Nanobody variants against a four helix bundle protein

The target is a four helix bundle protein from Bacteroidota.

Target sequence: MINFENNPLLQKTVQFSLDIIEYCELLDEKRKFVISNQLLRSATSIGANAFEAQNPHSRKDFINKIKIAAKEVEETKYWLFLCKHATSYPFNDKLELQITEIGKIIYKILSTSLSKDNPNNI

Starting nanobody, numbered sequentially along the chain: ELQLVESGGGLVQAGGSLTVSCAASGRTISSLEMGWSRQAPGKERELVAVIEDIDYNIYADTVKGRFTISRDNAKNTLYLQMNSLKPEDTAMYYCAASLRSSGVWDYWGQGTQVTVSG

A model of the two together, with the target as the first chain:
């Protein structure tokens, strides 16, 4: 059992990934296979990259993993936007709340990591 | 058939507190994903809180730290405790339930008005 006590980013990305898996199963039932596959890949990659960032080889490696997670956040927002506005798609706006919260956490980490100042801004 | 009825809305001074309730009938809510949405005049409806289980709740940034969603399974009732209310919290508050986690909101109540003055 994965336990990310005291790591809100990992907790939230795991929960988001699990919710996305269930949503994509619903999309597959509605035969929305192409978008379902794209959404699943990008959404679960956010957590995968955040997880890899927990054991970085260097600060540069950490920043690169977080940058990749940020890129996947933006791609996921795009797929969710399409799902929300496509007339034949079911949609639950909880997913938008989740990706918004995850995005804010990731961009805050990235901003802090790229600051000229010492990490005392955490 | 699940029916949801909100109550507890009213007029509250800014900085005050209010609890709105959502009484459910026709089906138990203990295993359902449930949430509160609100709609201010001229604005789109927005989701403000979701409860999935006792230990995991989701909140919109605009209400995080001020609002608390909870569920009393014995009374088959969903609650939203609203503290530190602001005029921008003025809206019709709707209770919703999803029969399927991460699916669509299948059931909606008719709403209860919360008005925050000052």

All structures and outcomes here are computed rather than measured.

Can the binder take serine in place of Gly103 without losing binding? No, predicted binding drops, and the starting design remains the incumbent. This CDR3 glycine hydrogen-bonds through its backbone to the target's Asn92. The serine candidate cannot be placed reliably on the target, so its contacts offer no explanation.

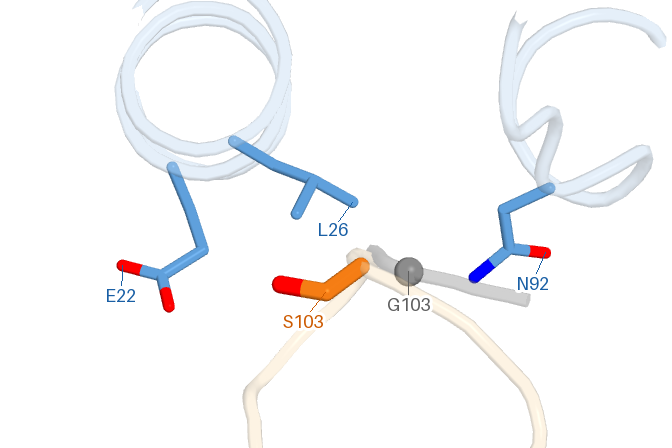
Serine (orange) in place of the binder's Gly103 (gray), with target residues Glu22, Leu26 and Asn92 in blue. These views use one predicted model apiece and draw its polar contacts as dashes; only those that persist from model to model count as bonds in the text.

Does phenylalanine in place of the binder's Arg100 strengthen binding? No, binding is predicted to weaken. The CDR3 arginine forms a salt bridge with the target's Glu29, which an uncharged ring cannot do. That loss is a plausible cause, although how this candidate sits on the target is uncertain.

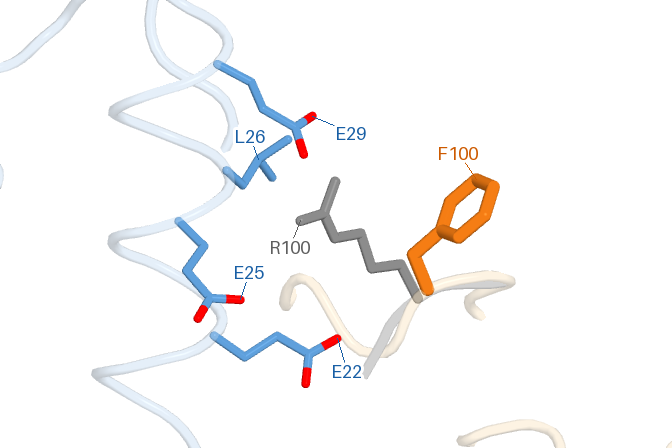
Phenylalanine in place of Arg100, overlaid on the incumbent's pose, with target residues Glu22, Glu25, Leu26 and Glu29.

Does arginine in place of the binder's Glu52 give the target a stronger partner? Yes, a far stronger one in the prediction, and it becomes the incumbent. The CDR2 glutamate pairs with the target's Lys94 but lies near its negatively charged Asp19. Arginine reverses the arrangement, bridging to Asp19 while sitting near the positive Lys94, and also rests against the target's Gln15. Pairing with Asp19 appears to be the better trade.

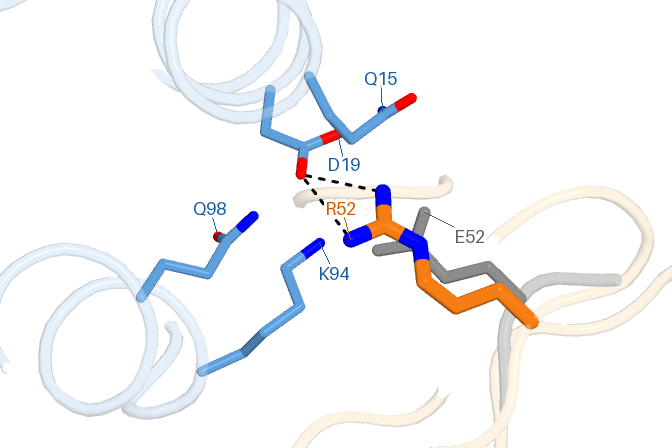
Arginine in place of Glu52, with target residues Gln15, Asp19, Lys94 and Gln98.

Is tyrosine in place of the binder's Trp105 worth pursuing? Yes, it is predicted to bind better and is carried forward with Arg52. This CDR3 position exchanges a hydrogen bond to the target's Asp93 for packing against neighbouring Asn92. The smaller ring may fit that target loop better, though contacts elsewhere also shift, with the binder's Ile54 now meeting the target's Gln15.

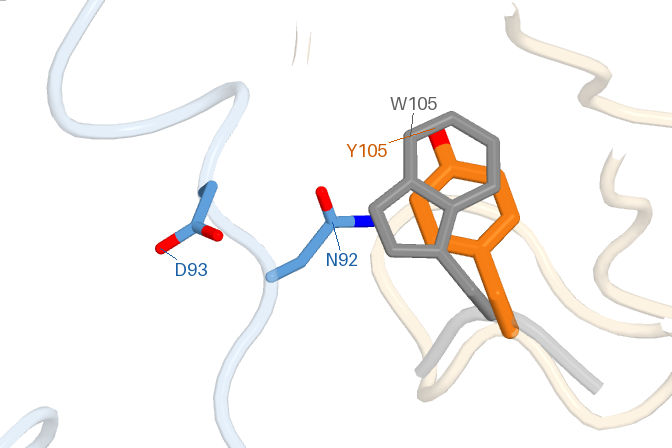
Tyrosine in place of Trp105, with target residues Asn92 and Asp93.

Does glycine in place of the binder's Ser101 enhance affinity, reduce it or leave it alone? It reduces predicted affinity. Both residues only graze the target around Glu22 and Lys94, so direct contacts explain little. Glycine may make CDR3 too flexible.

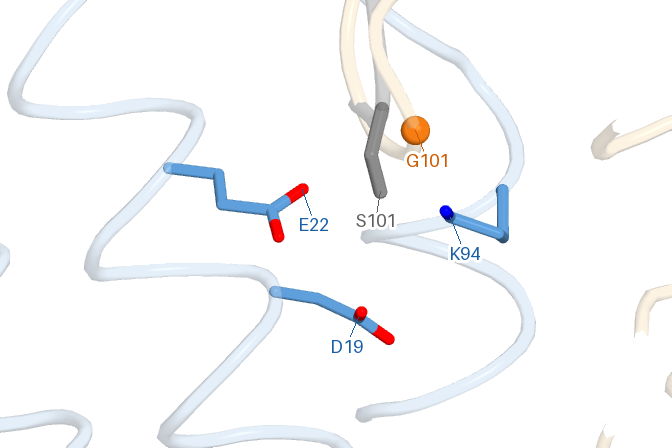
Glycine in place of Ser101, with target residues Asp19, Glu22 and Lys94.

Is the binder better, worse or equivalent with isoleucine in place of Tyr105? It is predicted to be far worse. Tyrosine lies against the target's Asn92, whereas isoleucine finds no lasting contact. A branched aliphatic side chain seems a poor substitute for a flat ring here.

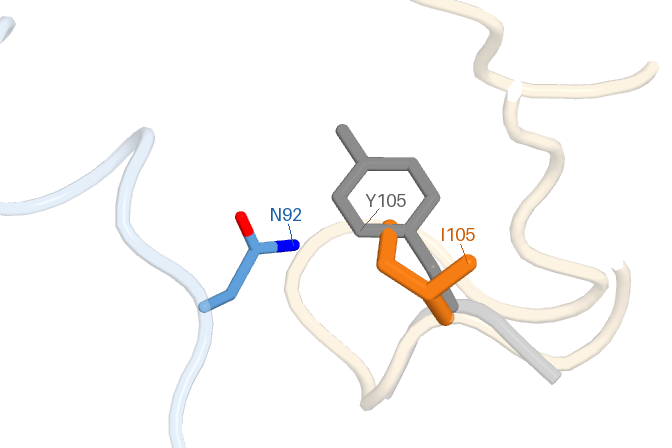
Isoleucine in place of Tyr105, with target residue Asn92.

Is it safe for binding to put histidine in place of the binder's Arg100? No, binding is expected to fall. In the incumbent, arginine leans on the target's Leu26 and pairs with its Glu29. Histidine, shorter and mostly neutral, does neither, which suggests that reach and positive charge matter.

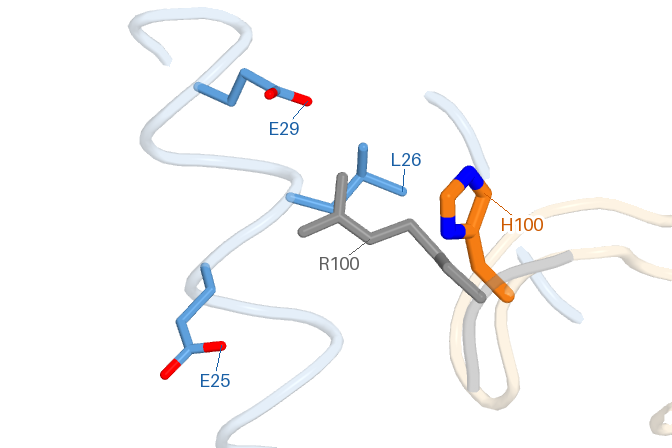
Histidine in place of Arg100, with target residues Glu25, Leu26 and Glu29.

Does histidine in place of the binder's Arg52 tighten binding? No, modelled binding becomes much weaker. The salt bridge to the target's Asp19 disappears, and histidine merely brushes that residue and the target's Gln15 and Lys94. Simply avoiding a negative charge at this position is apparently not enough.

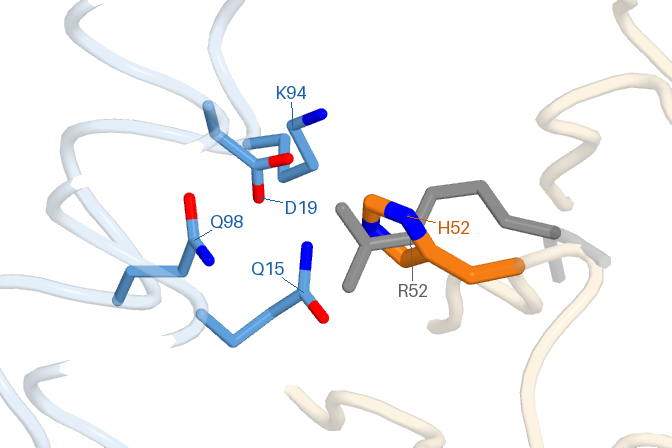
Histidine in place of Arg52, with target residues Gln15, Asp19, Lys94 and Gln98.

Would asparagine in place of the binder's Tyr105 make a stronger partner? No, the prediction is a far weaker one. Packing against the target's Asn92 is lost with nothing steady to replace it. Since polar asparagine and nonpolar isoleucine both fare badly, the aromatic ring is probably what counts.

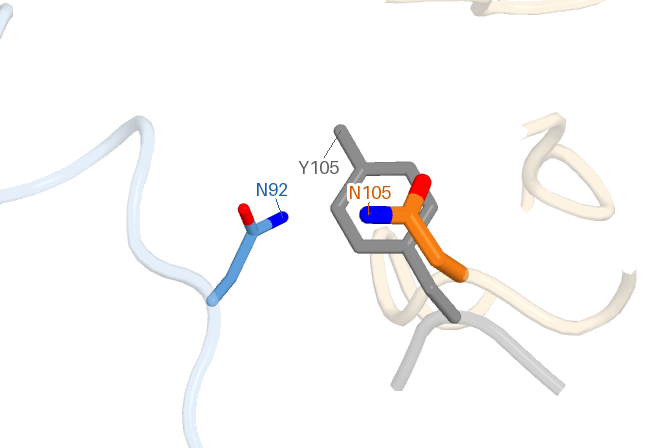
Asparagine in place of Tyr105, with target residue Asn92.

Does threonine in place of the binder's Tyr56 deserve following up? No, it is predicted to bind worse. This CDR2 tyrosine has no stable target contact in the incumbent, and threonine only skims the target's Lys12. Over in CDR3, Ser102 loses contacts with the target's Tyr23 and Lys94, but the connection to the edit is unclear.

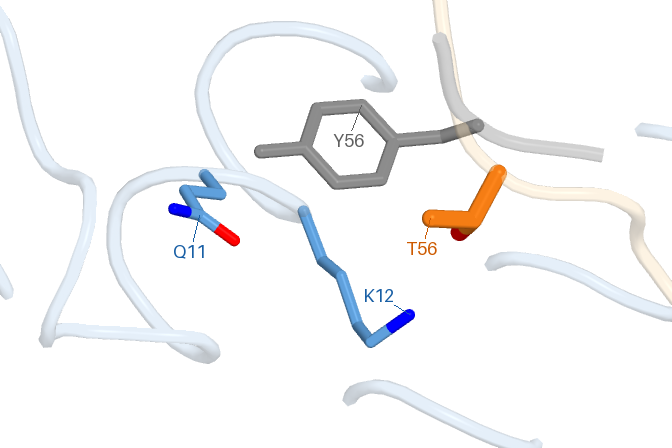
Threonine in place of Tyr56, with target residues Gln11 and Lys12.

Is proline in place of the binder's Val104 affinity-enhancing, affinity-reducing or neutral? It is computed to enhance affinity, and joins Arg52 and Tyr105 in the incumbent. Both side chains sit against the target's Pro90. Elsewhere, the binder's Ser102 gains a hydrogen bond to the target's Glu22, and the binder's Ala60 meets the target's Leu97. Proline's restricted backbone may hold CDR3 in a favorable shape.

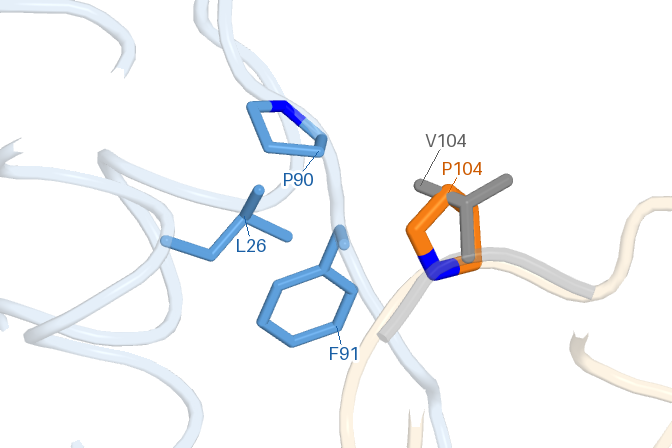
Proline in place of Val104, with target residues Leu26, Pro90 and Phe91.

How does the binder compare with isoleucine in place of Ser102? It is far worse by prediction. This CDR3 serine hydrogen-bonds to the target's Glu22, Lys94 and Asp19 backbone, and touches its Tyr23. Isoleucine packs against Asp19, Glu22 and Tyr23 but makes none of those bonds, probably leaving polar groups covered and unpartnered.

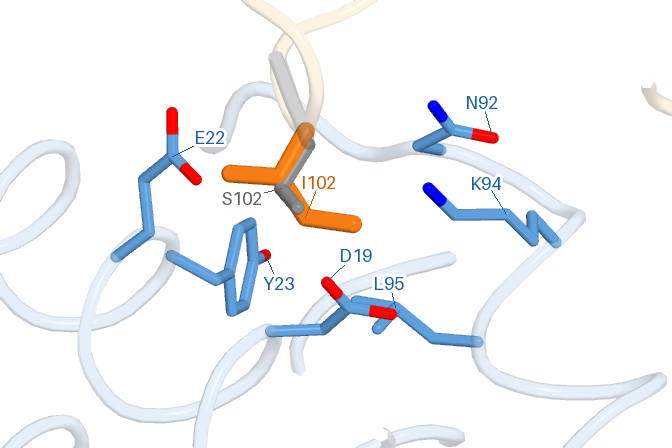
Isoleucine in place of Ser102, with target residues including Asp19, Glu22, Tyr23 and Lys94.

Can glycine go in place of the binder's Ser102 at no cost to binding? No, predicted binding declines. The serine's hydrogen bonds vanish again, leaving only glancing contacts. The penalty is milder than with isoleucine, perhaps because glycine pushes no nonpolar bulk into this polar site.

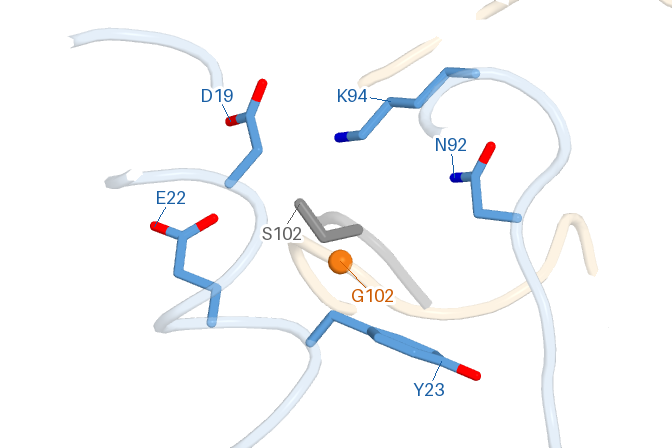
Glycine in place of Ser102, with target residues Asp19, Glu22, Tyr23, Asn92 and Lys94.

Does glycine in place of the binder's Tyr56 strengthen binding? No, predicted binding stays about the same, and the incumbent stands. The tyrosine by now rests on the target's Lys12 and Gln15, while glycine keeps no regular contact. That packing therefore looks dispensable, and losing the ring is unlikely to explain the threonine result.

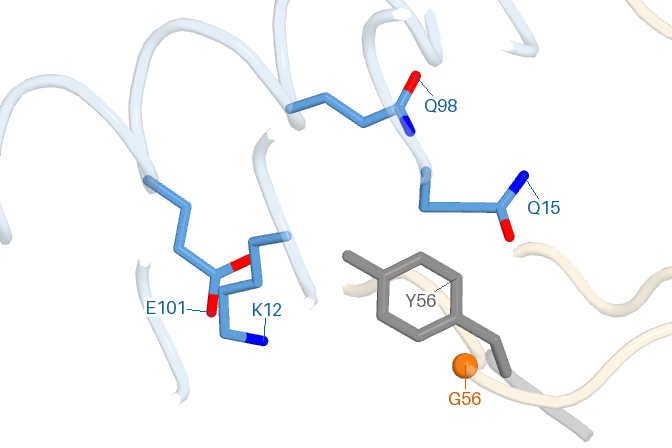
Glycine in place of Tyr56, with target residues Lys12, Gln15, Gln98 and Glu101.

Does the target gain a stronger partner with histidine in place of the binder's Ile58? No, a weaker one is predicted. The CDR2 isoleucine lies across the target's Lys94, Leu97 and Gln98. Histidine keeps the lysine and glutamine but loses Leu97, as does the binder's Ala60. A polar ring likely suits this hydrophobic spot less well.

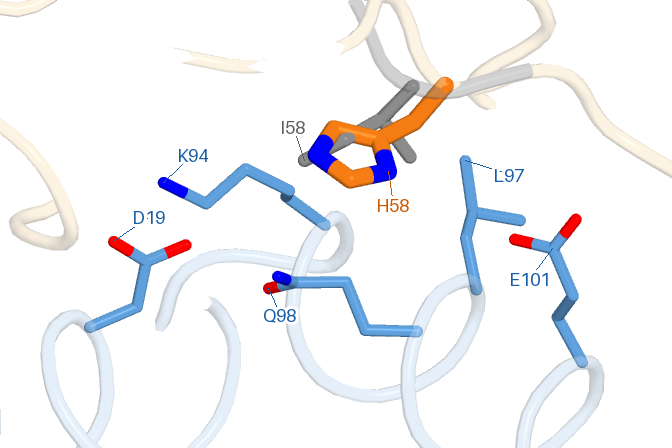
Histidine in place of Ile58, with target residues including Lys94, Leu97 and Gln98.

Is methionine in place of the binder's Ile54 worth taking further? Not for binding, which is predicted to be essentially unchanged, so isoleucine stays. The longer CDR2 side chain retains contact with the target's Gln15 and also reaches its Leu18, to no evident benefit.

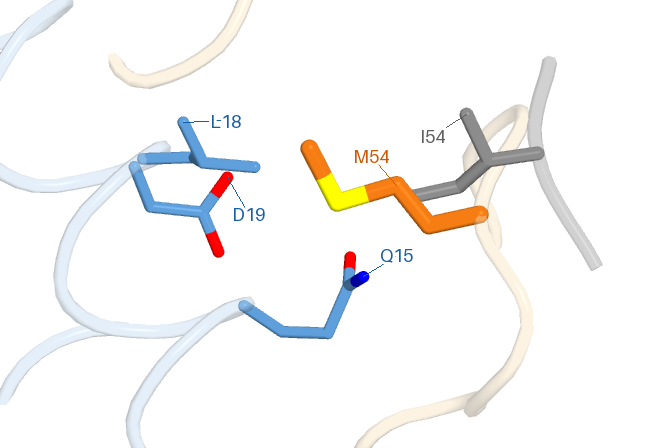
Methionine in place of Ile54, with target residues Gln15, Leu18 and Asp19.

The best candidate overall has arginine in place of Glu52, proline in place of Val104 and tyrosine in place of Trp105. It is predicted to bind far better than the starting design, with a confidently modelled interface.

Its sequence: ELQLVESGGGLVQAGGSLTVSCAASGRTISSLEMGWSRQAPGKERELVAVIRDIDYNIYADTVKGRFTISRDNAKNTLYLQMNSLKPEDTAMYYCAASLRSSGPYDYWGQGTQVTVSG

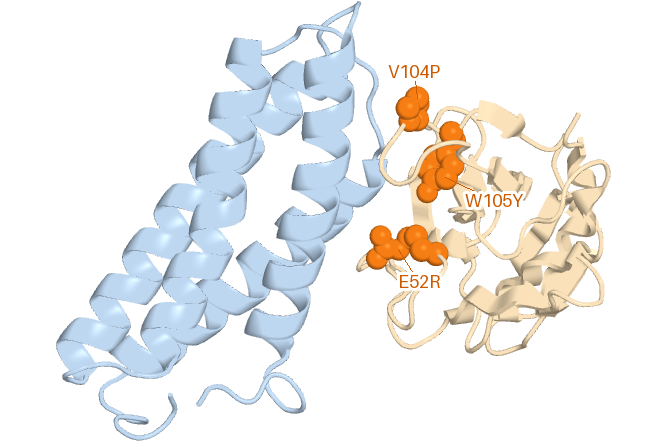
The final complex, with the target pale blue, the binder pale orange and the side chains that differ from the start as orange spheres.

Against this target, the predictions favor long, positive side chains facing its acidic helical surface: arginine at binder position 52 for the target's Asp19, and at 100 for its Glu29. In the rest of CDR3 they favor serine at 101, a small hydrogen-bonding serine at 102, glycine at 103, proline at 104 and an aromatic ring at 105, with tyrosine the best tried. Binder position 58 does better with hydrophobic isoleucine against the target's Leu97. The binder's Glu33, Leu47, Val50, Asp61 and Lys64 also make modelled contacts, but their importance is untested.

There is some latitude at binder positions 54 and 56, which tolerate methionine and glycine respectively, although threonine at 56 is disfavored. The predictions weigh most heavily against glutamate or histidine at 52, nonpolar bulk at 102 and giving up the ring at 105.